# A minibinder against a BTB domain-containing protein

A phenylalanine on a β-strand of the target, a BTB domain-containing protein, lies at the center of this site. The 80-residue binder pairs a strand with each side of that target strand and lays its helices over the ring and the hydrophobic surface beside it.

Target sequence: MACVACPRVGDSPFSSDKHAHLILAQMNKMRCGHNFCDVQLQVGEEAFKVHRLVLAASSPYFAALFTGGMKESSKDVVQILGVEAGIFQMLLDFIYTGIFTFVCYSE

Starting binder: GKKRRRRIIIKVKAGVPPQIFFSGSPNQPFLKGIFPSENLEELAENLRKLIELLKKSPEYKELAEALEEALKEVEEEISQ

The predicted pose of the binder on its target:
Amino acid sequence: MACVACPRVGDSPFSSDKHAHLILAQMNKMRCGHNFCDVQLQVGEEAFKVHRLVLAASSPYFAALFTGGMKESSKDVVQILGVEAGIFQMLLDFIYTGIFTFVCYSE
Amino acid sequence: GKKRRRRIIIKVKAGVPPQIFFSGSPNQPFLKGIFPSENLEELAENLRKLIELLKKSPEYKELAEALEEALKEVEEEISQ
């Protein structure tokens, strides 16, 4: 049984939220530079090099995809069906940033 | 008229009401995950497709609900 002093201020400089965001931002830089990527997701004609651990941590779908059928979960290329590449790109960017940001002009 | 088009920026994350900004200038800080749309109709369609995708996964229920709120705001702007 672990007994730790829990910070009562979520926005303090010692909060785990700031550290987690910094780590995720570095992982996103690595994704954009194709560093440490260990799987390629094929979506239609588009391919996305990503990190299995990040996706699995973010979504039970990816956790199951990468750990289901244990011997086969080590494939270098995985097909993603039933979604347009542009929509998948939006989800992927959300996974690595925690925010959707949409920009549009109105009349 | 001769008025310049407004830039609409919508930020969505789970468990928080969407933040919608109307700007006459591109003064936003650099943000990752920026998804431009040419018009409100295209934005609405992309939101619908994203919501449909997220509803397949229970862990994204709150995120999908936030996107649905954003979609309602976009549909209201279309109806003006």
């Amino acid at each position: 049984m672990a007994c730790v002093a829990c910070p009562r201020v979520g926005d303090s400089p010692f909060s785990s939220d700031k550290h987690a965001h910094l780590i995720l931002a570095q992982m996103n830089k690595m994704r954009c530079g194709h560093n440490f990527c260990d799987v390629q997701l094929q979506v239609g004609e588009e391919a996305f090099k990503v990190h299995r651990l990040v996706l699995a941590a973010s979504s039970p779908y990816f956790a199951a995809l990468f750990t289901g059928g244990m011997k086969e979960s080590s494939k270098d290329v995985v097909q993603i069906l039933g979604v347009e590449a542009g929509i998948f790109q939006m989800l992927l960017d959300f996974i690595y940033t925690g925010i959707f940001t949409f920009v549009c002009y109105s009349e | 008229g001769k008025k310049r088009r407004r830039r609409i920026i919508i930020k969505v994350k789970a468990g928080v009401p969407p933040q919608i900004f109307f700007s006459g200038s591109p003064n936003q800080p650099f943000l990752k995950g920026i998804f431009p749309s040419e018009n409100l109709e295209e934005l609405a369609e992309n939101l619908r497709k994203l919501i449909e995708l997220l509803k397949k996964s229970p862990e994204y229920k709150e995120l999908a609900e936030a996107l649905e709120e954003a979609l309602k705001e976009v549909e209201e702007e279309i109806s003006q």

All structures and binding effects here are computed estimates, untested by experiment. Each step edits the reference, meaning the best design so far.

## The paired strands and the adjoining loop

Step 1 is I8H+L47D+L53F, which, per the model, probably lowers affinity greatly. In the reference, binder Ile8 pairs with target Cys104, Leu47 rests on the central Phe102, and Leu53 meets target Val83. The variant has no reliable modeled placement. Burying aspartate against a phenylalanine is a plausible cost, though the edits are not separated.

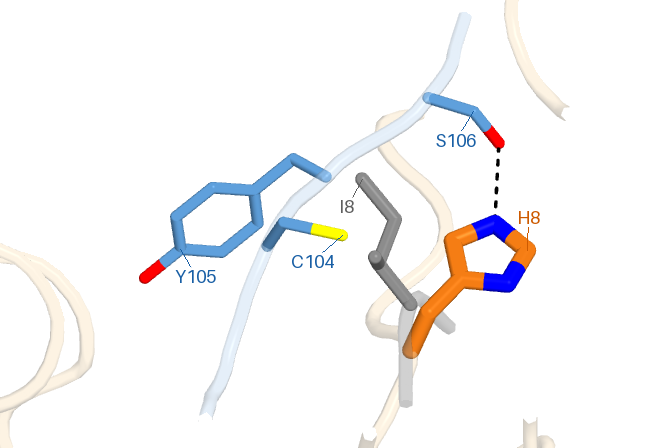
I8H beside target Cys104, Tyr105 and Ser106, with the old side chain gray, the new one orange and target residues blue. Only one of the repeated predictions is pictured each time, with dashes for its possible hydrogen bonds; the text follows the consensus of the predictions, so the two can differ.

In step 2, the G33L variant is predicted to be a far weaker binder than the reference. The loop glycine only skims target Asp93 and Thr101, whereas leucine reaches Thr97. The added contact does not explain the loss; the loop may accommodate leucine poorly.

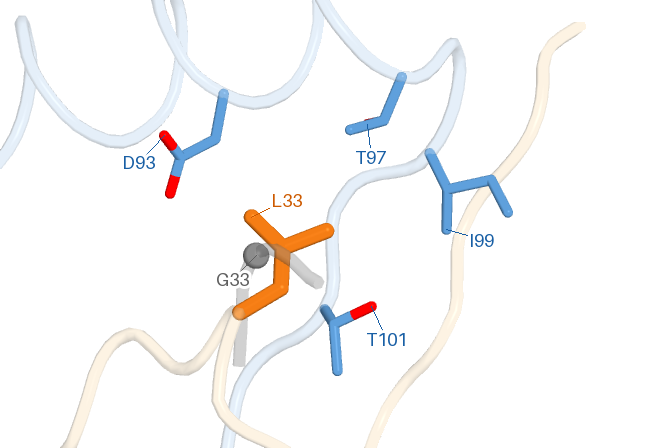
G33L with target Asp93, Thr97, Ile99 and Thr101.

Step 3, F35H, looks like an improvement in predicted binding. On the binder's third strand, histidine keeps the backbone hydrogen bonds to target Thr101 and Val103 and the contacts with Met90, Asp93 and Phe102. It lets go of Gln89, while binder Lys32 gains target Cys32. A smaller, polar ring may better suit this border between hydrophobic residues and an aspartate. The variant becomes the reference.

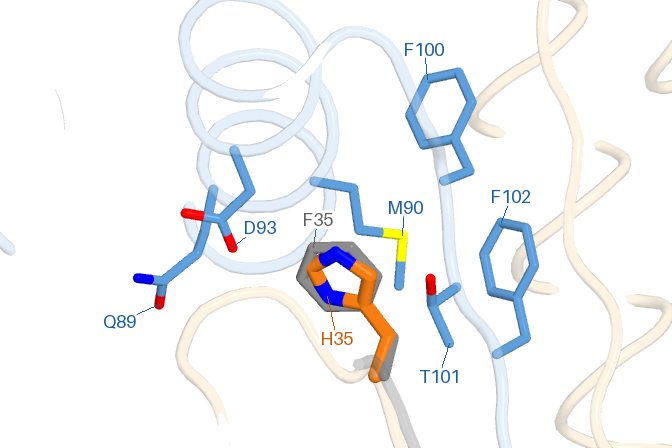
F35H among target Gln89, Met90, Asp93 and Phe102.

Entry note for step 4: the K11I variant is expected to bind about as tightly as the reference. Lysine on the binder's first strand leans on target Thr101, while isoleucine only grazes Phe100 and Thr101. That contact appears to matter little, and the reference stands.

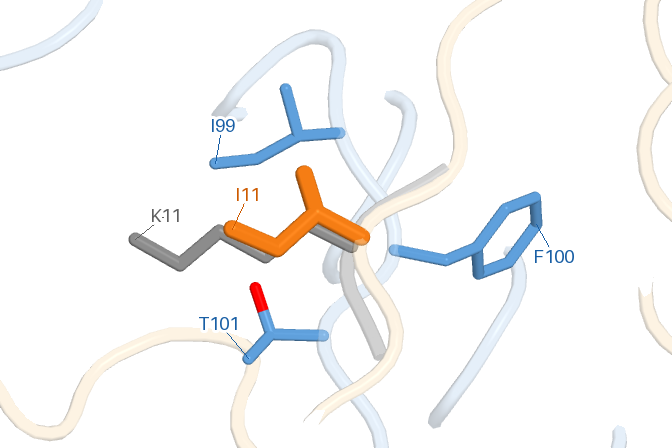
K11I opposite target Ile99, Phe100 and Thr101.

## The hydrophobic patch and its edges

With I9V+V12L+L50I in step 5, modeled affinity will probably fall sharply. Binder position 9 stays marginal to the interface, but Leu12 loses valine's backbone pairing and packing with target Phe100. On the first helix, Ile50 keeps target Ile87 and Phe100 but trades Met90 and Phe102 for Leu91. Even conservative swaps seem able to spoil the fit together.

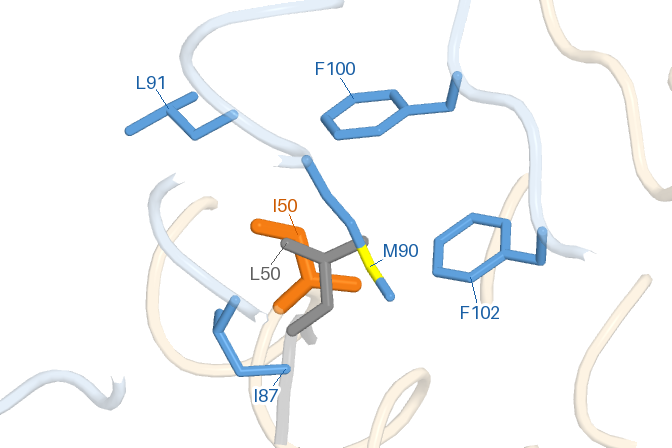
L50I against target Ile87, Met90, Leu91, Phe100 and Phe102.

Step 6 makes K13Y+L50Y+Y60K, and per the model it probably cuts affinity severely. The original residues touch target Ile99, the patch around Phe102, and Leu91, respectively. No dependable complex emerges, so crowding by the binder's new Tyr50 is only one possible cause.

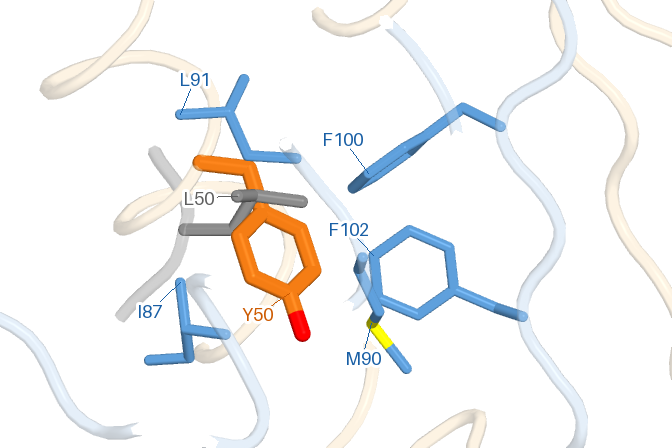
L50Y facing target Ile87, Met90, Phe100 and Phe102.

The R5K+K32R+G33R variant of step 7 is much like the reference in predicted binding and is not kept. Binder Lys5 adds target Glu107, Arg32 leaves Cys32, and Arg33 brushes Asn28. Binder Ser37 gains a backbone bond to target Tyr105 as His35 loses its bond to Thr101, so gains and losses may cancel.

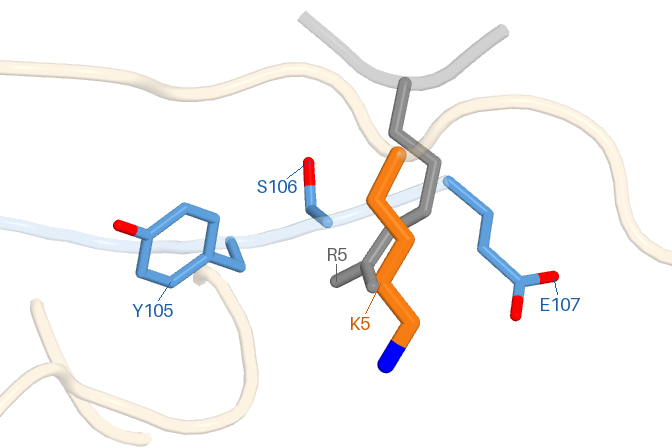
R5K near target Tyr105, Ser106 and Glu107.

Step 8, N39W+L40V+L50Y, honestly looks like a large setback in the model. In the reference, binder Asn39 is peripheral, Leu40 covers target Cys104, and Leu50 fills the hydrophobic patch. The variant cannot be placed with confidence. Sharing L50Y with step 6 makes that edit a suspect without isolating it.

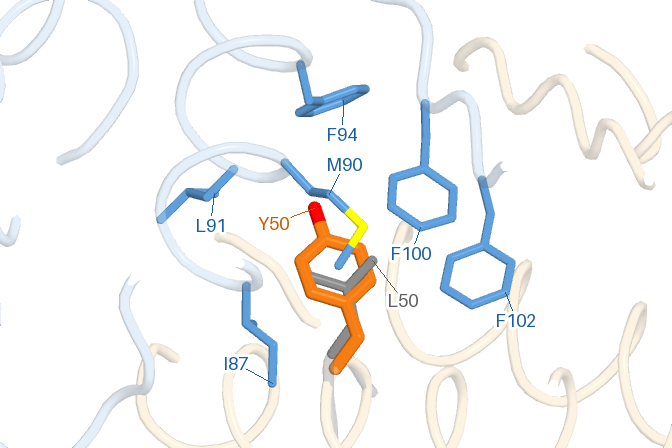
L50Y with target Ile87, Met90, Leu91, Phe94, Phe100 and Phe102.

For step 9, the R5Y variant is computed to bind about as tightly as the reference, which stays. The loop arginine lies against target Tyr105, whereas tyrosine hardly reaches Ser106. Binder Ser37 gains a backbone bond to Tyr105. Together with step 7, this suggests that position 5 is permissive.

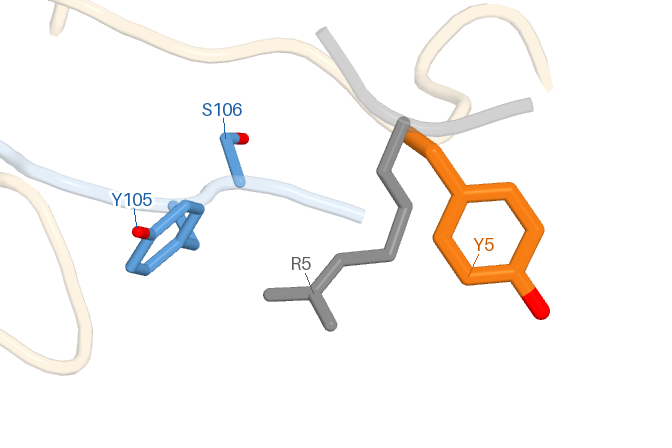
R5Y beside target Tyr105 and Ser106.

With L54I in step 10, predicted affinity will probably stay put. Either side chain on the binder's first helix contacts target Phe100, so the different branching seems tolerable, even though binder His35 loses target Met90 and Asp93. Leucine is retained.

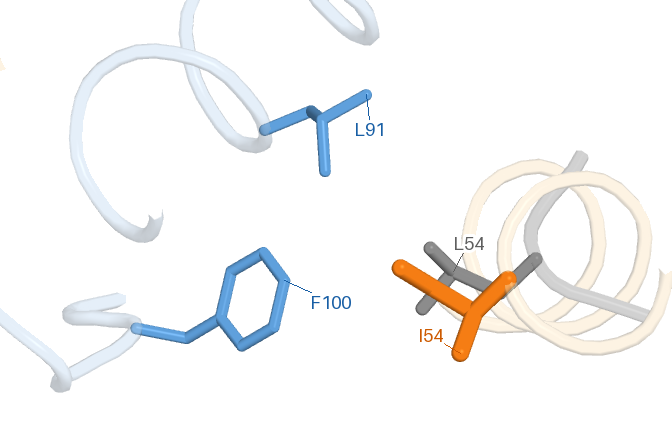
L54I next to target Leu91 and Phe100.

## The loops and the face of the sheet

Step 11 introduces S25G+G33P+L67T, which, per the model, probably boosts affinity. Binder position 25 has no stable target contact before or after. Pro33 settles against target Asp93, which glycine only skimmed, while Thr67 on the second helix largely gives up leucine's contacts with Phe100 and Phe102. Proline may steady the loop, but no single edit can take the credit. All three enter the reference.

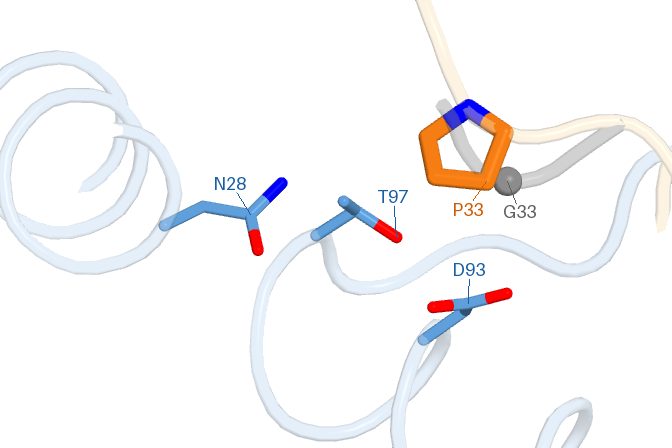
G33P with target Asn28, Asp93 and Thr97.

In step 12, the R6N+K11T+L47F variant is essentially no different from the reference in computed binding and is set aside. Binder Asn6 preserves the backbone bond to target Ser106, and Thr11 touches Thr101 as well as Ile99. Phe47 still meets target Phe102, though binder Ile10 and Leu50 lose it, so the larger ring may simply redistribute the packing.

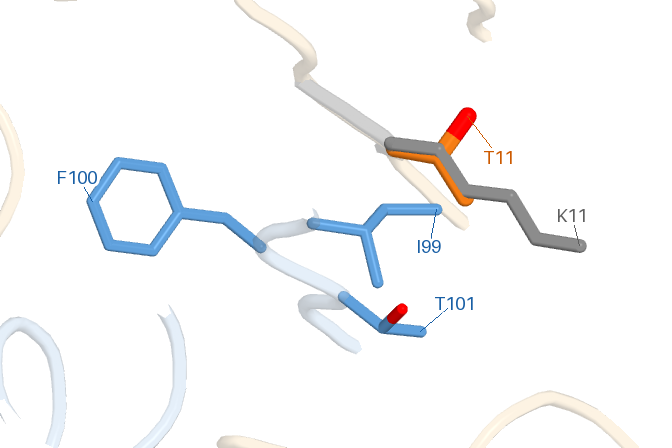
K11T across from target Ile99, Phe100 and Thr101.

Step 13, I9K, looks like a long stride backward in predicted affinity. Isoleucine on the binder's first strand scarcely meets the target, while lysine lies against target Thr101 and Val103. Contacts alone do not explain the result. A β-branched hydrophobic residue may support the strand, or the charge may sit badly here.

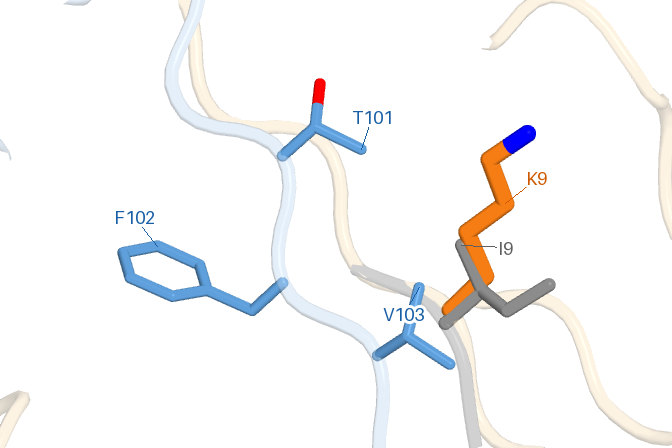
I9K alongside target Thr101, Phe102 and Val103.

## The first helix and its neighbors

Entry note for step 14: the L47I+L50F+L53N variant is predicted to bind far less tightly than the reference. Binder Ile47 and Phe50 keep their predecessors' partners, but Asn53 leaves target Val83 and Leu91 and only grazes Ile87. The binder loop around Pro33 also shifts. Lost hydrophobic cover may contribute.

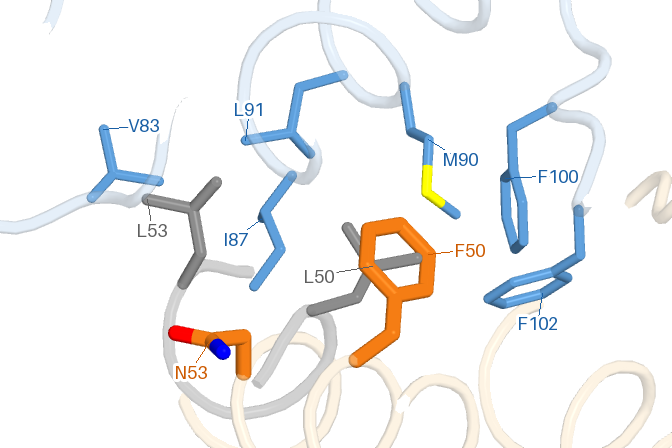
L50F+L53N against target Val83, Ile87, Met90, Leu91, Phe100 and Phe102.

With L50F alone in step 15, computed affinity will probably drop steeply. The ring gains target Leu91 but loses Phe102, and binder Val12, His35 and Ser37 lose their packing against Phe100, Phe102 and Cys104, respectively. This edit is enough for a large loss, perhaps because its bulk pushes the surrounding interface apart.

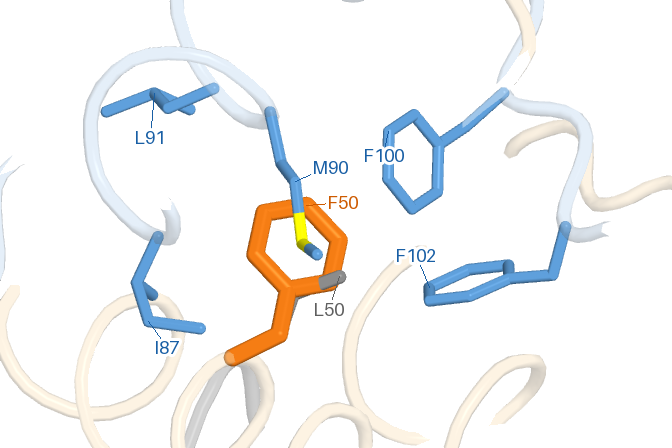
L50F among target Ile87, Met90, Leu91, Phe100 and Phe102.

Step 16 is Y60F, which the model says probably does not alter affinity. The ring, in the loop between the binder's helices, stays on target Leu91 and adds Ser59. The hydroxyl seems dispensable, but the reference keeps tyrosine.

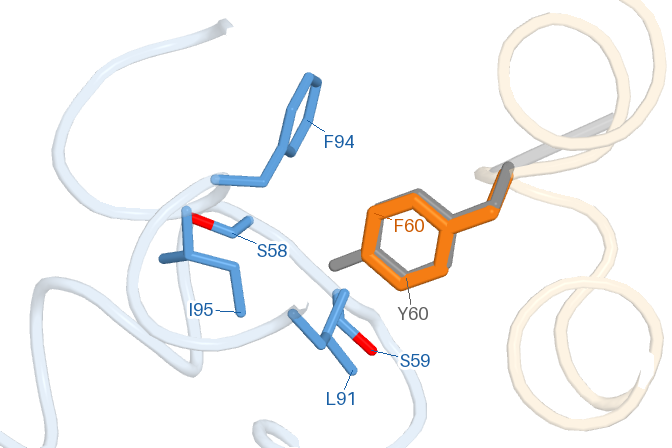
Y60F near target Ser58, Ser59, Leu91 and Phe94.

The R7P+L40H+L43A variant of step 17 is a much weaker predicted binder than the reference. Binder Arg7 originally spans target Val103 and Tyr105, Leu40 covers Cys104, and Leu43 bridges Phe102 and Cys104. The variant has no trustworthy bound arrangement. Proline could distort the strand, and replacing the leucines could strip away hydrophobic support.

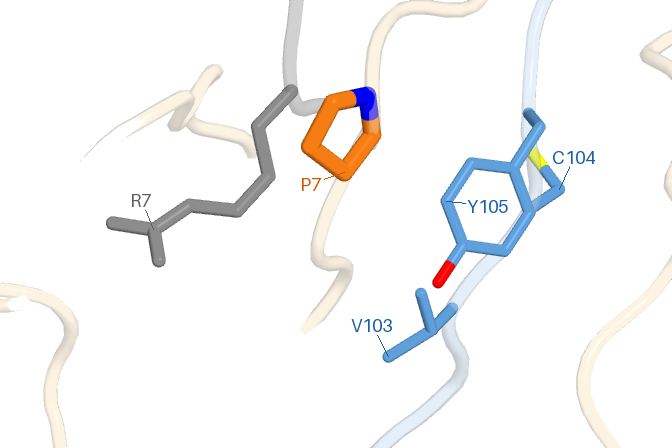
R7P opposite target Val103, Cys104 and Tyr105.

Step 18, N46H, honestly looks like a wash in the model and is not adopted. Asparagine on the binder's first helix touches target Ile87 and Met90, while histidine retains only Met90. Reaching Ile87 from here appears unnecessary.

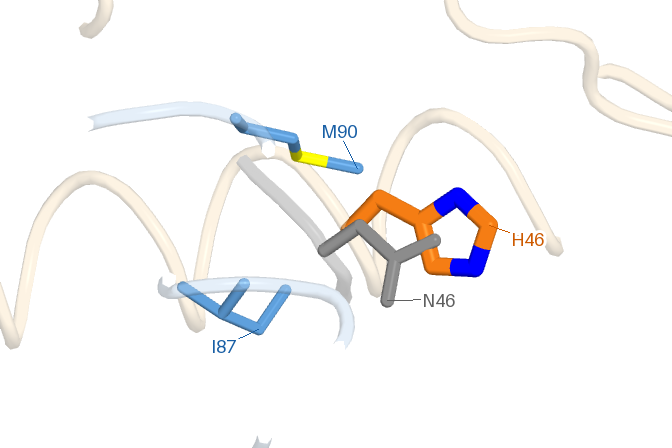
N46H beside target Ile87 and Met90.

For step 19, the K13A+P33I+L50G variant is expected to bind far less tightly than the reference. Binder Ala13 loses target Ile99, Ile33 moves from Asp93 to Val103, and Gly50 leaves the patch almost untouched. Binder Ile10 and Val12 also stop packing against the target phenylalanines. A cavity at position 50 is a likely contributor, although the other edits may share the cost.

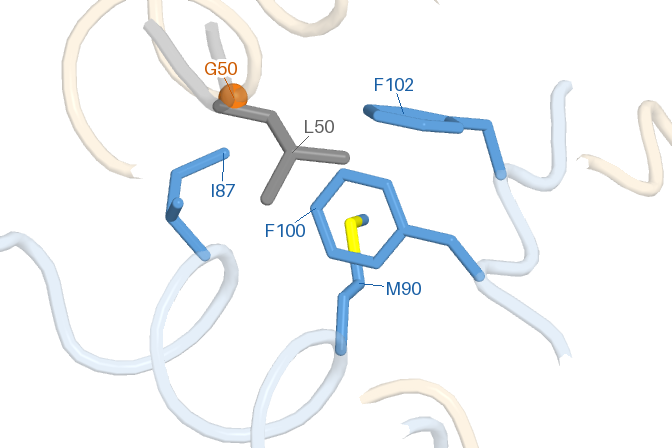
L50G with target Ile87, Met90, Phe100 and Phe102.

## The whole interface

The best design carries S25G+G33P+F35H+L67T, from steps 3 and 11. It is predicted to bind far better than the start, and its interface is modeled with confidence.

Final binder: GKKRRRRIIIKVKAGVPPQIFFSGGPNQPFLKPIHPSENLEELAENLRKLIELLKKSPEYKELAEATEEALKEVEEEISQ

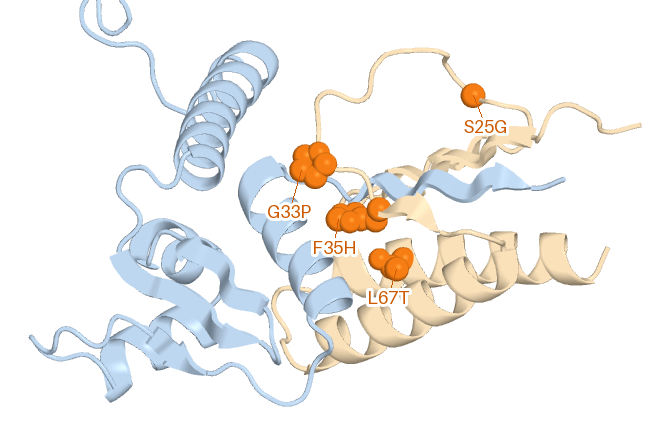
The final complex, with the target pale blue, the binder pale orange and side chains that differ from the start as orange spheres.

The predictions favor backbone pairing along both sides of the target strand from Phe100 to Ser106, through binder positions 6, 8, 10 and 12 on one side and 35 and 37 on the other. They prefer histidine to phenylalanine at 35, beside target Asp93, and isoleucine to lysine at 9. At 33, leucine is disfavored, while proline is supported only as part of a combination.

Over target Ile87, Met90, Phe100 and Phe102, the predictions favor leucine at binder position 50. Every variant that replaces it fares far worse, though only phenylalanine is tested alone. Hydrophobic side chains at 40, 43, 47, 53 and 54 and an aromatic ring at 60 complete the cover, while 5, 6, 11 and 46 tolerate the substitutions tried. The modeled results argue against resizing position 50 and, less directly, against polar residues in that hydrophobic cover or proline within a paired strand.